# Shaping a minibinder against a Paenibacillaceae O-methyltransferase

Our target is an O-methyltransferase from Paenibacillaceae, or possibly one domain of it: MYIEQLSLARQLDLVFNEIQEELSSLSSGIVFLHIRNNTIGKFGVIHDPIQGCESKDLSFHQGLTSKQIYAFKKMAIHSLKYKSHWTHGQISFEFALKNKKLATSVQFESNYNMANLLSRSNENISSRC

Our starting design is a helical minibinder of 63 residues: QEESEEEIARSFIRLFARRRLRRLRARGESGGNSEAEFETILRILTENFEIFLLFFLPLNSSQ

The target site centers on strands running from Glu94 to Gln107, with Ser28 to Ile30 and the loop residue Asp48 on one side, and a helical stretch from Lys67 to Tyr82 on the other. The binder's helix 1 lies across the strands, while its helix 3 reaches toward the helical side.

Every structure and binding outcome here is predicted by computer, and none is measured. At each step we compare one change with the current lead, the best design so far.

## Along helix 1

We begin with R27N, whose predicted consequence is preserved binding. Neither arginine nor asparagine makes a steady target contact here, so the charge seems dispensable. The binder's Arg22 gains a salt bridge to the target's Asp48, without evident benefit, and we keep the starting design.

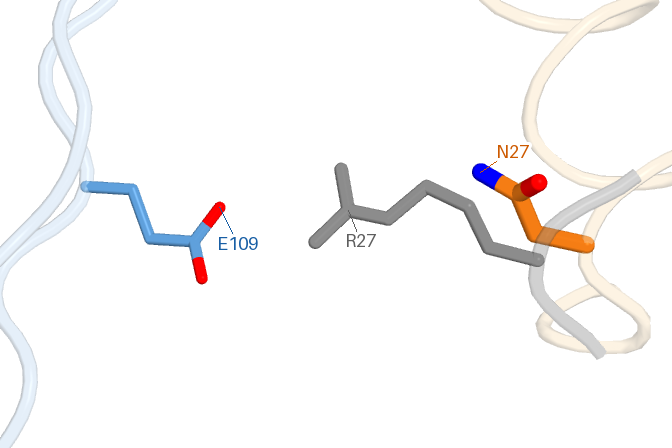
R27N near the target's Glu109, with the old side chain in gray, the new one in orange and the target in blue. Throughout, dashed lines are the polar contacts of just the one model drawn; the text counts only contacts that most of the models share.

The I8T form of the binder is predicted to grip the target just as tightly. Isoleucine rests against the target's Lys101, whereas the smaller, more polar threonine only grazes it. That contact apparently contributes little, and we leave the change behind.

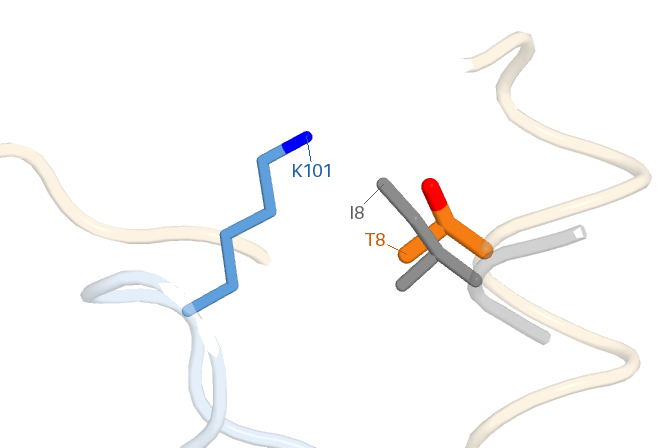
I8T beside the target's Lys101.

Now set F12H against the current lead: the predicted advantage goes to the lead. Phenylalanine sits among the target's Ala96, Lys98, Lys101 and Ala103, where alanine methyl groups and lysine stems offer a greasy surface. Histidine, smaller and more polar, probably suits that surface poorly. The variant cannot be placed reliably, so this is an inference from the old contacts.

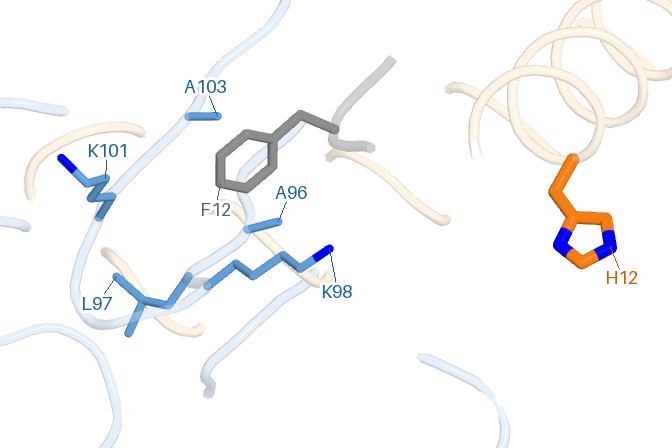
F12H laid onto the earlier design's pose, among the target's Ala96, Leu97, Lys98, Lys101 and Ala103.

## Helix 3 near the target's Lys101

With F56Y, the expected consequence is preserved binding. Tyrosine lies against the target's Lys101, as phenylalanine does, and a hydrogen bond appears with the target's Leu102. That bond joins backbone to backbone and does not use the new hydroxyl. We keep phenylalanine.

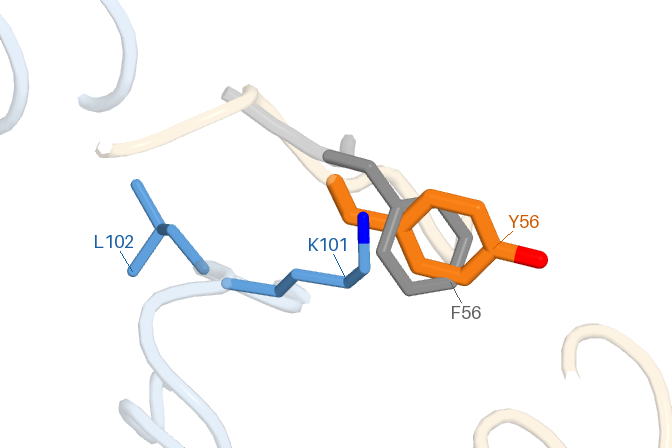
F56Y with the target's Lys101 and Leu102.

The F56L form should also hold the target about as tightly, by prediction. Leucine retains the contact with the target's Lys101, which suggests that a sizeable hydrophobic side chain is enough here, with or without a ring. The lead stays as it is.

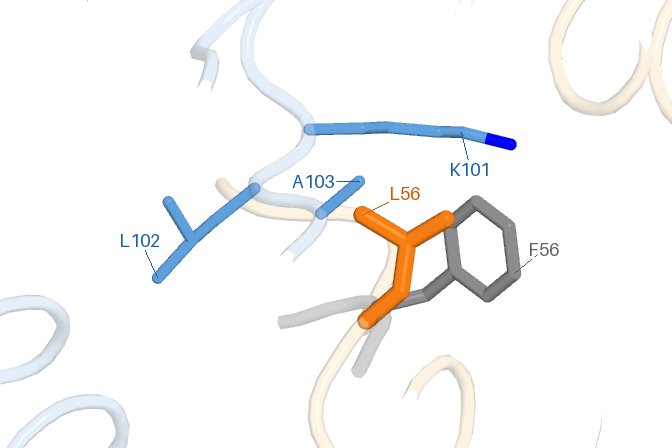
F56L with the target's Lys101, Leu102 and Ala103.

For L57Q versus the current lead, computed binding is a tie. Leucine leans on the target's Gln68; glutamine gives that up and merely brushes the target's Leu102. The original contact looks expendable, and the change is not adopted.

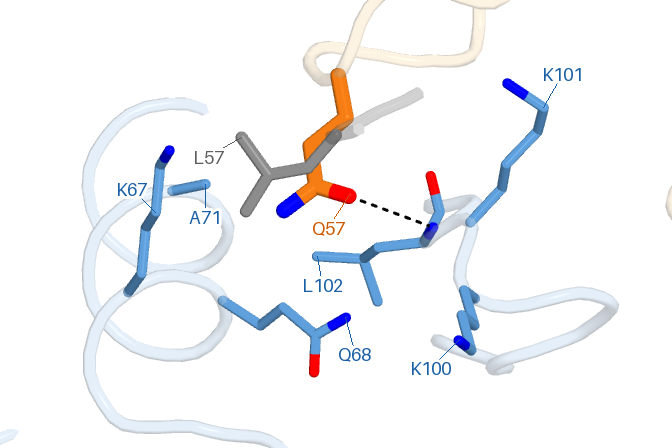
L57Q near the target's Gln68, Lys101 and Leu102.

## Helix 1 over the strands

Next comes F16I, and the predicted consequence is weakened binding. Phenylalanine spans neighboring target strands, covering Glu94 to Ala96 and Ala103 to Ser105. Isoleucine is hydrophobic too, but shorter and branched near the backbone, so it probably cannot cover the same broad patch. No dependable pose emerges, and phenylalanine stays.

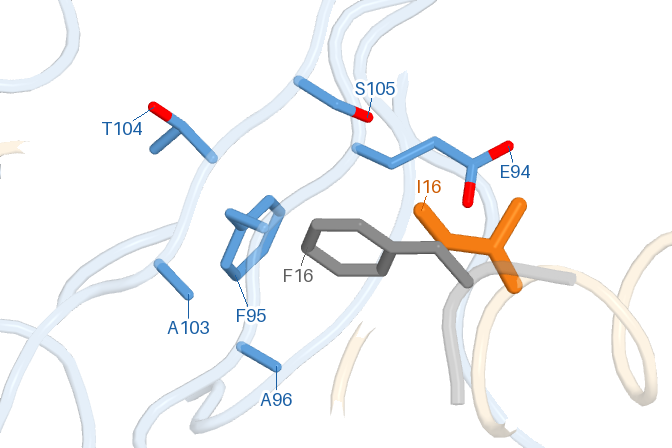
F16I over the target's Glu94, Phe95, Ala96, Ala103, Thr104 and Ser105.

The R20K form is predicted to grip the target less tightly. Arginine makes a salt bridge with the target's Glu94, hydrogen-bonds to its Ser105 and rests against its Gln107. Lysine keeps the charge but lacks the flat guanidinium group that can serve several partners at once. That may explain the loss, though the variant's position is uncertain. We retain arginine.

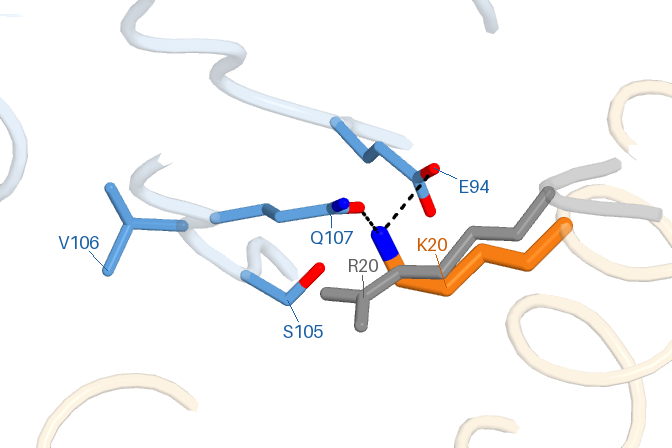
R20K with the target's Glu94, Ser105, Val106 and Gln107.

Compare R22E with the current lead, and modelled binding comes out even. Arginine touches the target's Pro49, while glutamate finds no steady partner. Since even a charge reversal is tolerated, this position seems peripheral. We move on without the change.

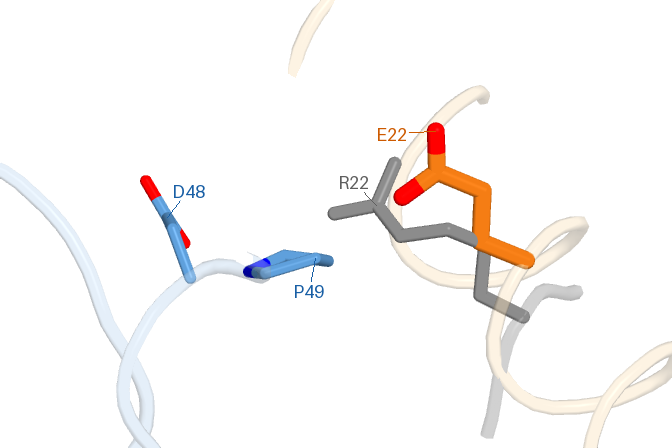
R22E near the target's Asp48 and Pro49.

One residue along, R23D has the computed consequence of weakened binding. The long arginine side chain lies against the target's Ile30 and Ile46. Aspartate is probably too short and polar to replace it, and brings negative charge toward a region containing the target's Asp48 and Glu94. Without a trustworthy pose we cannot separate those explanations. Arginine stays.

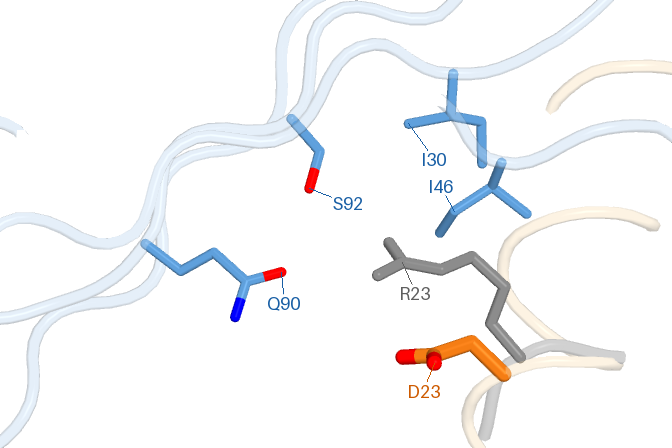
R23D laid onto the earlier design's pose, with the target's Ile30, Ile46, Gln90 and Ser92.

## The far end of helix 3

The L57Y form is expected to grip the target just as tightly. Tyrosine loses leucine's contact with the target's Gln68 and only skims its Lys100. As with glutamine, giving up the original contact costs nothing evident, but gives us no reason to switch.

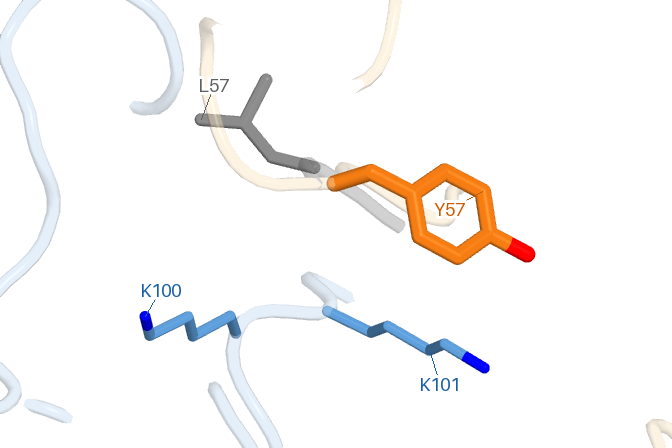
L57Y near the target's Lys100 and Lys101, with the old binder laid onto the new pose.

L54V against the current lead is a predicted draw. Leucine hardly reaches the target's Met75, and valine makes similarly faint contact with its Lys101 and Leu102. Elsewhere, the binder's Glu3 gains a hydrogen bond to the target's Asn99 and Ser11 settles against the target's Lys98, while Phe52 leaves the target's Ser105. These shifts may offset one another, and we keep leucine.

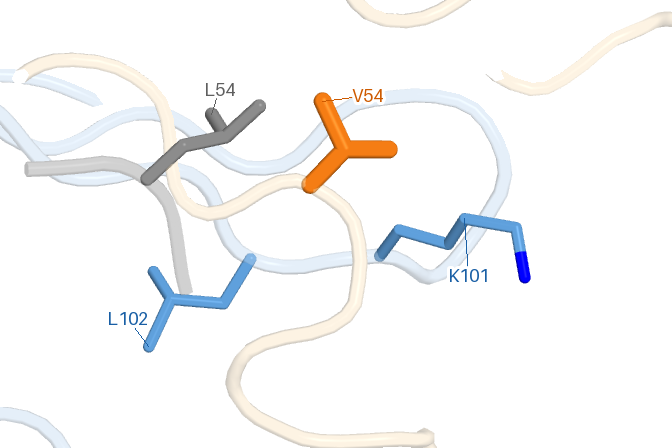
L54V near the target's Lys101 and Leu102, with the old binder laid onto the new pose.

Then P58M, whose predicted consequence is greatly strengthened binding. Neither residue makes a steady target contact in this comparison, so we look elsewhere. The binder's Phe55 now meets the target's Tyr82, Phe56 meets the target's Leu102, and Glu5 forms a salt bridge with the target's Lys101. The contacts made by the binder's Ile8 and Arg22 disappear.

Proline has no backbone amide hydrogen and tends to disrupt helices, so replacing it plausibly lets helix 3 seat its aromatic residues better. This variant becomes the current lead.

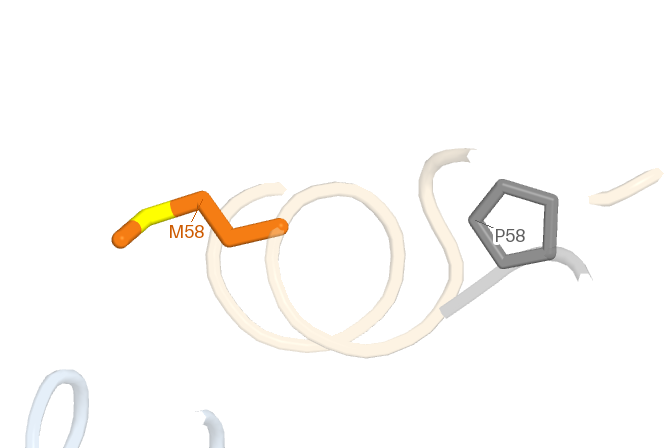
P58M with the old binder laid onto the new pose and no target residue close enough to draw.

## The binding face of helix 1

With Met58 in place, the R19W form is predicted to hold on just as tightly. Arginine hydrogen-bonds to the target's backbone at Gly29 and Phe95 and lies against its Gly29 and Ile30. Tryptophan instead rests on the target's Ser28 and Ala96, while the binder's Phe55 loses touch with the target's Ser79. The broad ring may compensate for the lost bonds, but we keep arginine.

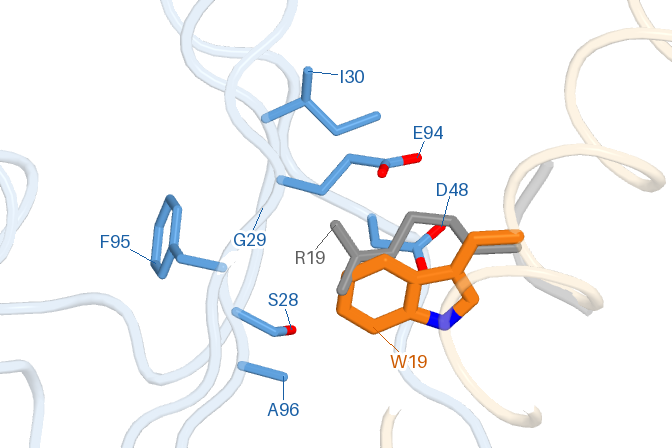
R19W with the target's Ser28, Gly29, Ile30, Phe95 and Ala96.

For F12Q versus the current lead, the predicted advantage goes heavily to the lead. Glutamine puts a flexible, polar side chain where phenylalanine nestles among the target's Ala96, Lys98, Lys101 and Ala103, and no reliable pose results. Together with the histidine result, this suggests a need for nonpolar bulk. Phenylalanine stays.

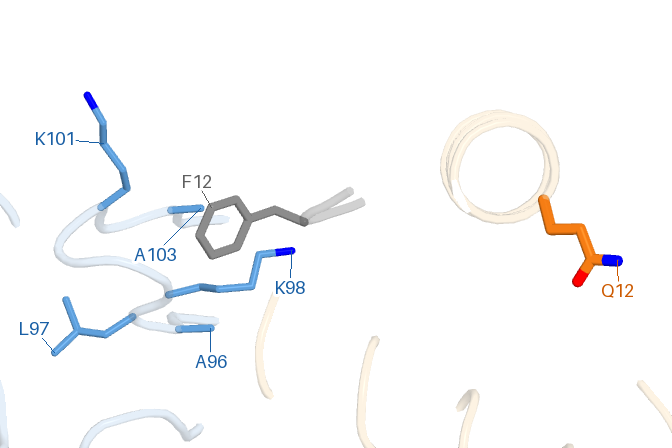
F12Q laid onto the earlier design's pose, among the target's Ala96, Leu97, Lys98, Lys101 and Ala103.

## Helices 2 and 3

In helix 2 we try I44K, and the modelled consequence is strengthened binding. Neither isoleucine nor lysine makes steady contact with the target. Elsewhere, the binder's Arg23 gains a salt bridge with the target's Glu94, and Phe55 reaches the target's Val106. The binder's Arg19 trades its contacts with the target's Gly29 and Ile30 for a hydrogen bond to Ser28.

The effect is presumably indirect, and the contacts do not tell us how lysine produces it. We carry I44K forward alongside P58M.

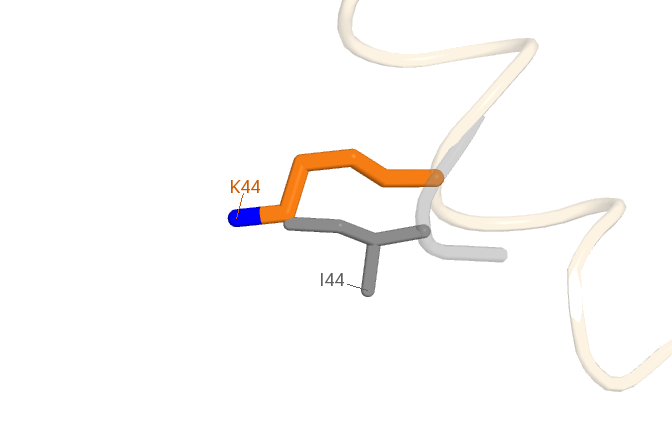
I44K, with no target residue close enough to draw.

The L54K form is predicted to grip the target about as tightly as this lead. Leucine here only brushes the target's His78 and Tyr82. Lysine hydrogen-bonds to that tyrosine but comes close to the target's positively charged Lys81, so attraction and repulsion may cancel. We keep leucine.

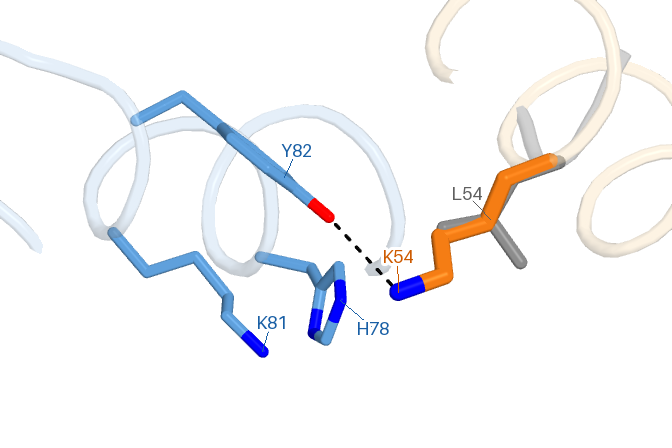
L54K with the target's His78, Lys81 and Tyr82.

## The whole interface

The best design carries P58M and I44K. Its predicted binding is far better than that of the starting design, and its interface is modelled with confidence.

Here is its sequence: QEESEEEIARSFIRLFARRRLRRLRARGESGGNSEAEFETILRKLTENFEIFLLFFLMLNSSQ

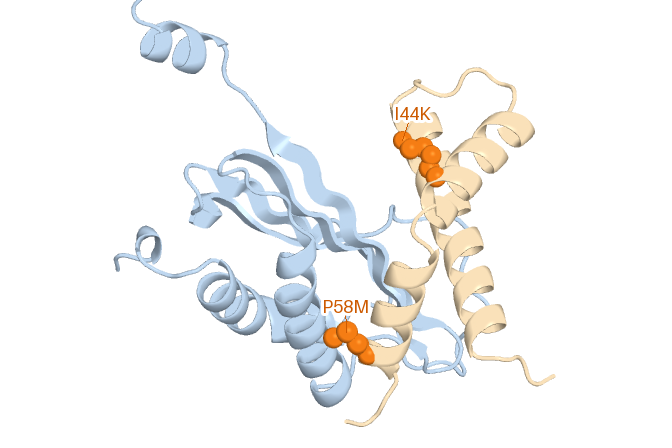
The final complex, with the target in pale blue, the binder in pale orange and the changed side chains, Lys44 and Met58, as orange spheres.

So what do the predictions favor against this target? On the binder's helix 1, they favor phenylalanine at positions 12 and 16, covering the strands around the target's Ala96 and Ala103. They favor arginine at 20 and 23, both paired with the target's Glu94 in the final model. Position 19 is more accommodating, accepting arginine or tryptophan.

On the binder's helix 3, they favor methionine over proline at 58, in a hydrophobic face that bridges the target's helix and strands. In the final model, Met58 does reach the target's Met75 and His78, Phe55 covers its Met75, Ser79, Tyr82 and Val106, and Leu59 tucks between its Phe72 and Leu102. Positions 55 and 59 are never varied, so their importance rests on contacts alone. Position 56 accepts phenylalanine, tyrosine or leucine, and lysine is favored at 44, away from the interface.

Binder positions 8, 22, 27, 54 and 57 tolerate the changes tried, without predicted gain. The predictions argue against polar replacements at 12, isoleucine at 16, lysine at 20, aspartate at 23 and proline at 58.